Mutating an antibody Fv against a DUF4258 domain-containing protein

The target was a DUF4258 domain-containing protein from the DPANN group: MNDKDYVINKLKQFHRQDIIISKHALVRIVQRQIDKEEIIENIINPKRLEYAIREKADRKDEEKFDCYFGYGKRLCHRYVIVIKNNVIVVTVVKINRVWQKIAEKKLKNKGKLRC

The starting Fv, numbered sequentially along each chain, was: VH: QVQLVQSGAEVKKPGSSVKVSCKASGGSIKDLTISWVRQAPGQGLEWMGWIRPGTGLINYAQKFQGRVIITADESSNTAYMELNSLKSEDTAVYYCAKELSYYDSSSRFYYYSALGIWGQGTMVTVSS VL: DIVLTQTPLSLPVSLGDQASISCRSSQSNDEFYYGNYVHWYLQKPGQSPKLLIYKASDRESGVPDRFSGSGSGTDFTLKISRVEAEDLGVYFCSQINLNREYTFGAGTKLELK

All structures and outcomes here came from computation, not from experiment.

With tyrosine swapped in for heavy Leu57 and tryptophan for light Asn99, the Fv became a far weaker predicted binder. Leu57 had rested against target Phe14, while Asn99 grazed target Lys84 and Asn85. No reliable pose emerged, so crowding by the larger rings was only a guess.

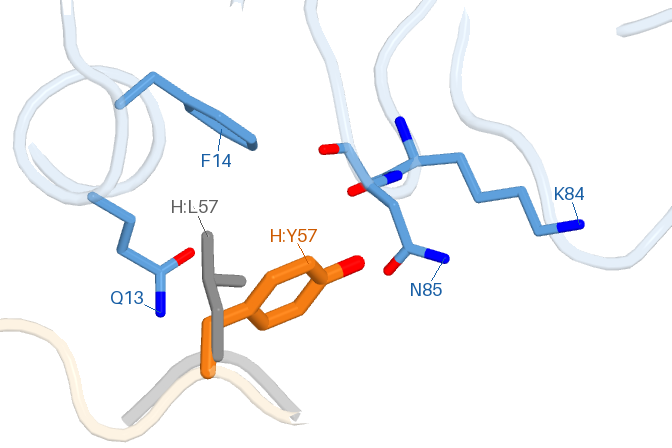
Tyrosine replacing heavy Leu57 near target Phe14, overlaid on the earlier pose, with the old side chain gray, the new orange and target residues blue. These views use one predicted model apiece and draw its polar contacts as dashes; the text follows the consensus of the predictions, so the two can differ.

Histidine in place of heavy Asn59, heavy Tyr112 and light Arg100 sharply lowered predicted affinity from the starting baseline. Asn59 had touched target Asn85, and Tyr112 had no stable contact. The mutant could not be placed confidently, but a mostly neutral histidine would be a poor substitute in Arg100's salt bridge to target Asp18.

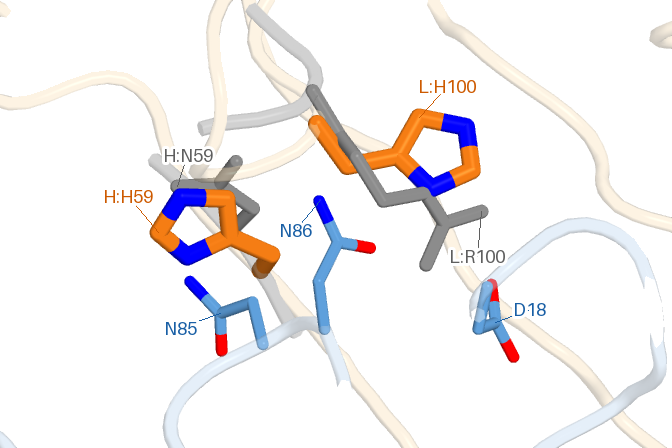
Histidines replacing light Arg100 and heavy Asn59, with target Asp18, Asn85 and Asn86.

According to the prediction, the mutant with glutamine in place of heavy Asn59 and phenylalanine in place of heavy Tyr110 bound much worse than the start. Only Asn59 had held a steady contact, with target Asn85. Without a trustworthy pose, the cost of such conservative mutations went unexplained.

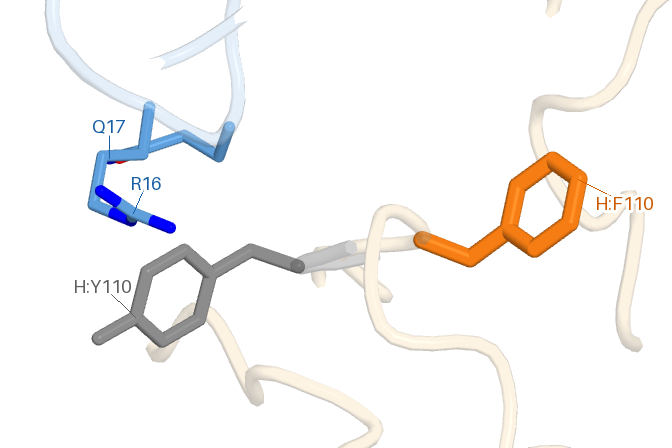
Phenylalanine replacing heavy Tyr110, with target Arg16 and Gln17.

Four heavy-chain mutations, valine for Asn59, aspartate for Leu100, tyrosine for Ser101 and tryptophan for Arg108, yielded a tighter predicted binder, which became the current lead. Val59 stayed against target Asn85, and Asp100 made no lasting contact. Where serine and arginine had only brushed the target, Tyr101 lay against its Gln17 and Trp108 against its Leu26. The broad rings plausibly buried more surface, though neither was tested alone.

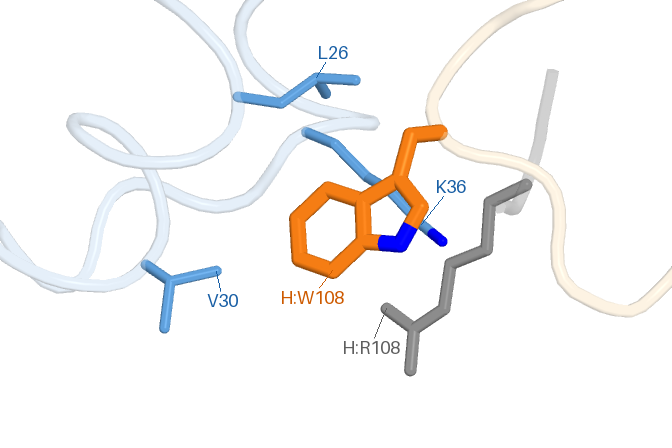
Tryptophan replacing heavy Arg108 near target Leu26, Val30 and Lys36, with the old binder overlaid on the new pose.

Next came threonine in place of heavy Trp108 and Tyr111, with leucine in place of light Tyr34: a predicted step back from the current lead. Position 108 left target Leu26 and merely skimmed Lys36 and Glu37, while 111 lost target Gln17. Light 34 had no firm contact either way. Threonine was probably too short to replace the rings.

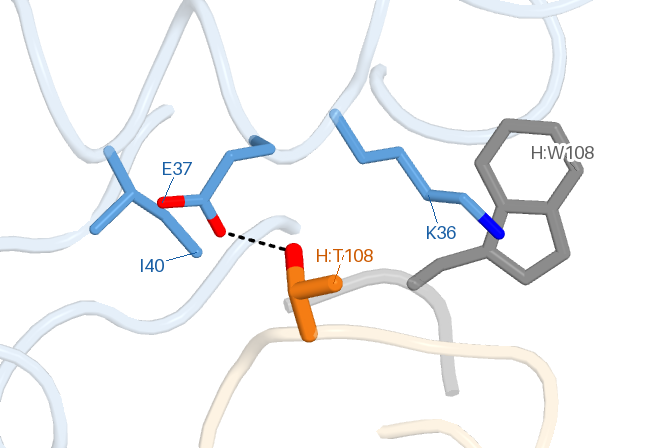
Threonine replacing heavy Trp108 near target Lys36, Glu37 and Ile40, with the old binder overlaid on the new pose.

Swapping in glutamine for heavy Trp50, isoleucine for light Leu98 and aspartate for light Asn99 gave a stronger predicted binder, and all three were kept. Position 50 stayed out of steady contact. Ile98 retained the backbone hydrogen bond to target Asn86 and added nonpolar packing on target Ile20 and Ile88. Asp99 gained salt bridges to target Arg59 and Lys84, which may have outweighed repulsion from the target's nearby Glu62.

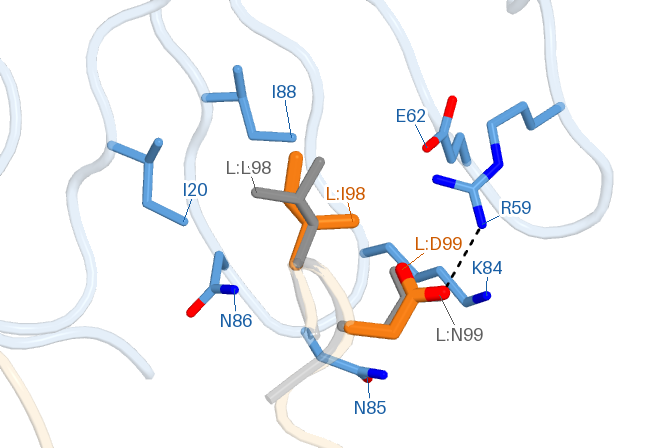
Light Asp99 and Ile98 replacing asparagine and leucine, with target Ile20, Arg59, Glu62, Lys84 and Ile88.

Against that baseline, tyrosine in place of heavy Thr55 and light Arg100, with arginine in place of heavy Tyr111, cut predicted affinity steeply. There was no dependable pose. Thr55 had hydrogen-bonded to the backbone of target Gln13, Tyr111 had covered target Arg16 and Gln17, and Arg100 had paired with target Asp18. Losing that pair while putting a positive charge near Arg16 could both have hurt.

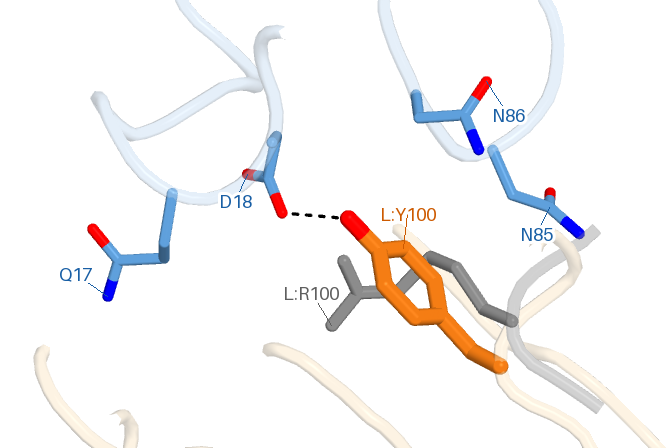
Tyrosine replacing light Arg100, with target Gln17, Asp18, Asn85 and Asn86.

The mutant carrying threonine in place of heavy Ala114, aspartate in place of light Asn29 and lysine in place of light Arg100 was predicted to bind better, and took over as the current lead. Lys100 preserved arginine's salt bridge to target Asp18 and its contacts with target Asn85 and Asn86. Asp29 now grazed the oppositely charged target Lys23, and Thr114 engaged nothing consistently. These small differences did little to explain the gain.

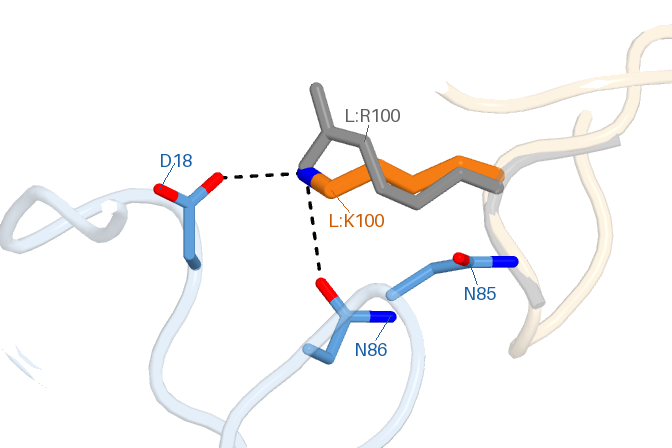
Lysine replacing light Arg100, with target Asp18, Asn85 and Asn86.

Alanine for heavy Tyr101, asparagine for heavy Phe109, tyrosine for light Asp30 and arginine for light Tyr33 together produced a looser predicted binder. Ala101 still touched target Gln17, and position 109 moved from target Lys36 to Ile20 and the Ile21 backbone. Light 30 lost its backbone hydrogen bond to target Lys23, light 33 its glancing contacts, and heavy Trp108 and Tyr111 their packing on target Val30 and Gln17. The new contacts apparently could not compensate.

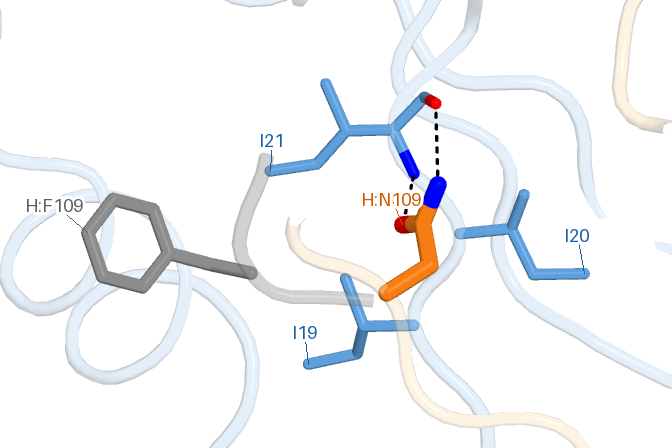
Asparagine replacing heavy Phe109 near target Ile19, Ile20 and Ile21, with the old binder overlaid on the new pose.

Phenylalanine in place of heavy Leu57, tryptophan in place of heavy Tyr111 and threonine in place of light Asp30 amounted to a regression in predicted binding. Phe57 reached target Gln13 and Asn85 as well as Phe14, but neighbouring heavy Thr55 lost its hydrogen bond to Gln13. Trp111 gave up target Arg16, and Thr30 let go of target Lys23. Extra bulk seemed a poor trade for those bonds.

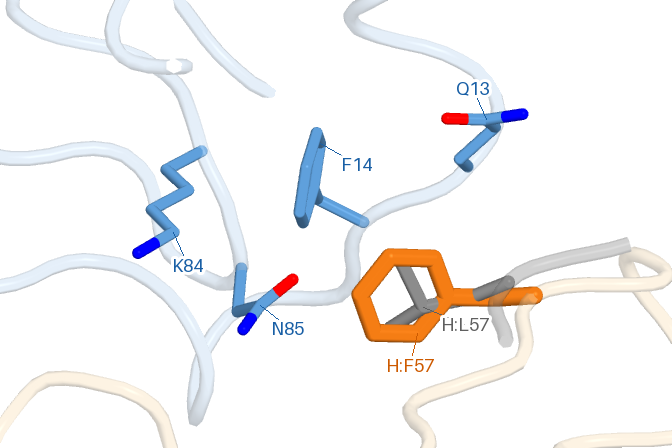
Phenylalanine replacing heavy Leu57, with target Gln13, Phe14 and Asn85.

With arginine swapped in for heavy Thr55 and phenylalanine for light Tyr102, the Fv ended up a weaker predicted binder. Arg55 exchanged threonine's bond to target Gln13 for hydrogen bonds to target Lys12, Phe14 and His15. Position 102 had no steady contact, and light Phe32 shifted from target Ile20 to Val90. Ordering a long, flexible side chain may have cost more than its bonds returned.

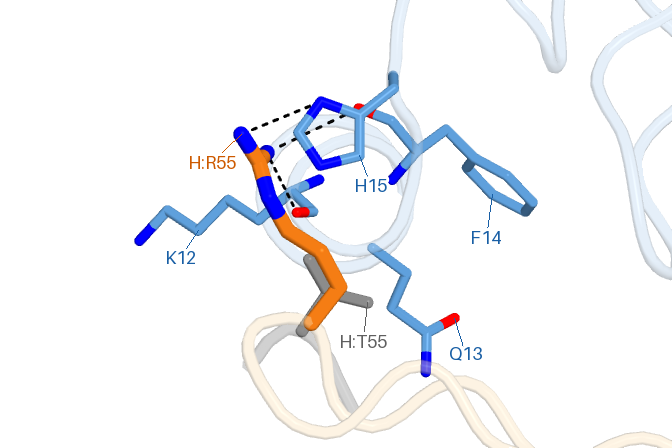
Arginine replacing heavy Thr55, with target Lys12, Gln13, Phe14 and His15.

Relative to the current lead, asparagine back in place of heavy Val59, with valine for light Tyr34 and proline for light Val38, greatly reduced predicted affinity. Asn59 still met target Asn85, but light 34 moved from target Ile20 to Lys23. Light Phe32, Asp99 and Lys100 all lost packing, although the third heavy loop gained contacts around target Lys36. Pro38, itself away from the target, might have distorted the supporting backbone.

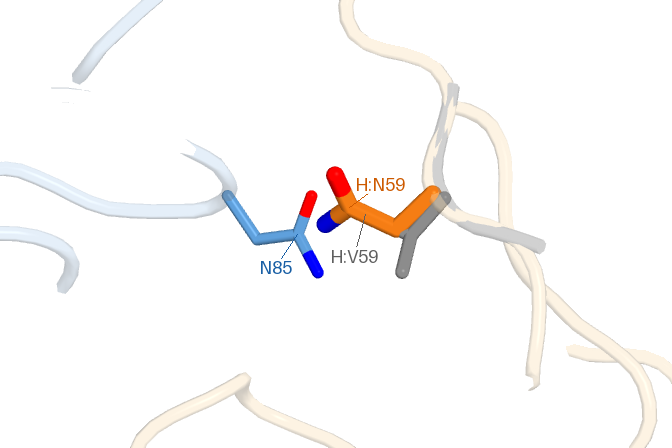
Asparagine replacing heavy Val59, with target Asn85.

The prediction for leucine in place of light Ile98 and arginine in place of light Lys100, both reversions, was poorer binding. Arginine reproduced lysine's contacts, whereas leucine kept only the backbone bond to target Asn86, giving up target Ile20 and Ile88. Light Phe32 also left Ile20. Lost hydrophobic packing looked the likelier cause.

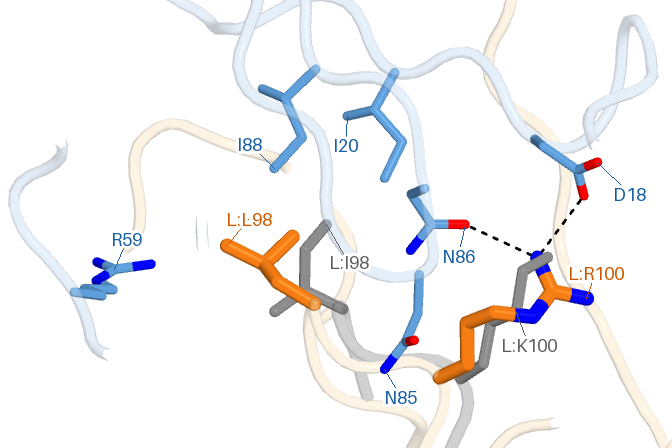
Light Arg100 and Leu98 replacing lysine and isoleucine, with target Asp18, Ile20, Asn86 and Ile88.

Arginine in place of heavy Leu57 and light Lys100, with serine in place of heavy Tyr101, yielded a much looser predicted binder. Arg57 added a salt bridge to target Asp18 and a bond to the target's Asn85 backbone, and Ser101 still touched target Gln17. However, heavy Thr55 lost its bond to target Gln13, and light 100 its bond to target Asn86. Asp18, already paired, perhaps had little to offer another cation.

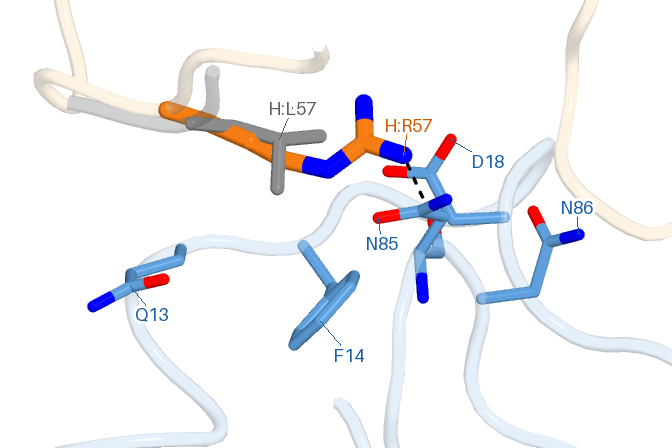
Arginine replacing heavy Leu57, with target Gln13, Phe14, Asp18 and Asn85.

Serine in place of heavy Thr55 with leucine in place of light Phe32 also fell short of the current lead in the prediction. Serine kept the bond to target Gln13 but lost His15, and heavy Leu57 slipped off target Phe14. Leu32 took over light Glu31's backbone bond to target Lys23, while light Tyr33 moved onto target Ser22 and Ile88, previously under Phe32. This suggested that the loop had slid without its aromatic anchor.

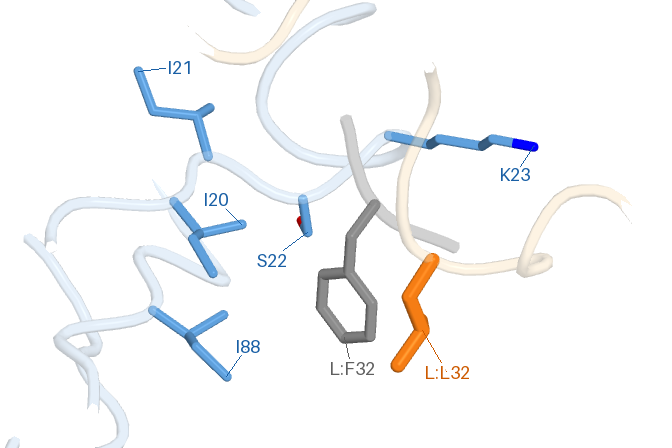
Leucine replacing light Phe32, with target Ile20, Ser22, Lys23 and Ile88.

Swapping in tyrosine for light Ile98 and tryptophan for light Tyr102 made a stronger predicted binder, and both were retained. Tyr98 gave up target Ile20 but kept Ile88 and the backbone bond to Asn86, adding a hydrogen bond to target Glu62. Light Asp99 no longer sat close to that like charge, and light Tyr33 gained a backbone bond to target Ile21. Tyrosine seemed suited to this part-nonpolar, part-acidic spot, though Trp102 could have helped indirectly without a steady contact.

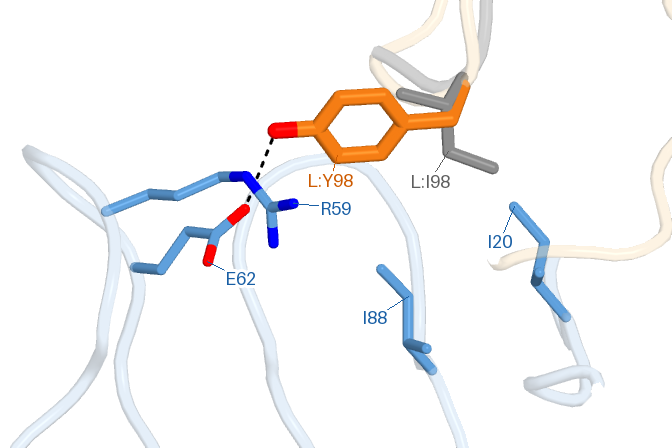
Tyrosine replacing light Ile98, with target Ile20, Arg59, Glu62 and Ile88.

That mutant was the best overall, predicted to bind far better than the start through a confidently modelled interface: VH: QVQLVQSGAEVKKPGSSVKVSCKASGGSIKDLTISWVRQAPGQGLEWMGQIRPGTGLIVYAQKFQGRVIITADESSNTAYMELNSLKSEDTAVYYCAKEDYYYDSSSWFYYYSTLGIWGQGTMVTVSS VL: DIVLTQTPLSLPVSLGDQASISCRSSQSDDEFYYGNYVHWYLQKPGQSPKLLIYKASDRESGVPDRFSGSGSGTDFTLKISRVEAEDLGVYFCSQINYDKEWTFGAGTKLELK

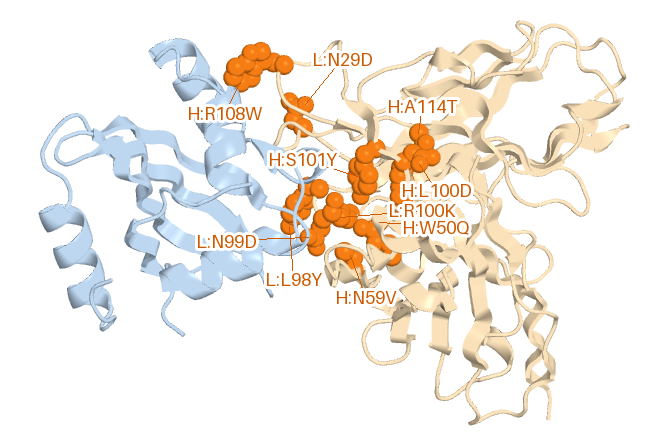
The final complex, with the target pale blue, the binder pale orange and side chains differing from the start as orange spheres.

Mutations always came in groups, so individual preferences remained inferences. On the light chain, the predictions favored an aromatic at 32 over target Ile20 and Ile88, and a residue at 98 that covered Ile88, best of all tyrosine, which also reached Glu62. They favored aspartate at 99 for target Lys84, a positive charge at 100, preferably lysine, for target Asp18, and intact backbone bonds from 30, 31 and 33 to target Lys23 and Ile21.

On the heavy chain, Arg52, never mutated, also paired with target Asp18. The predictions favored compact Thr55, Leu57 and Val59 against target Gln13, Phe14 and Asn85, with aromatics at 101 and 111 by target Gln17 and at 108 and 109 by target Lys36. They disfavored enlarging heavy 55 or 57, even when that added contacts, shrinking the interface aromatics, and removing the charge at light 100.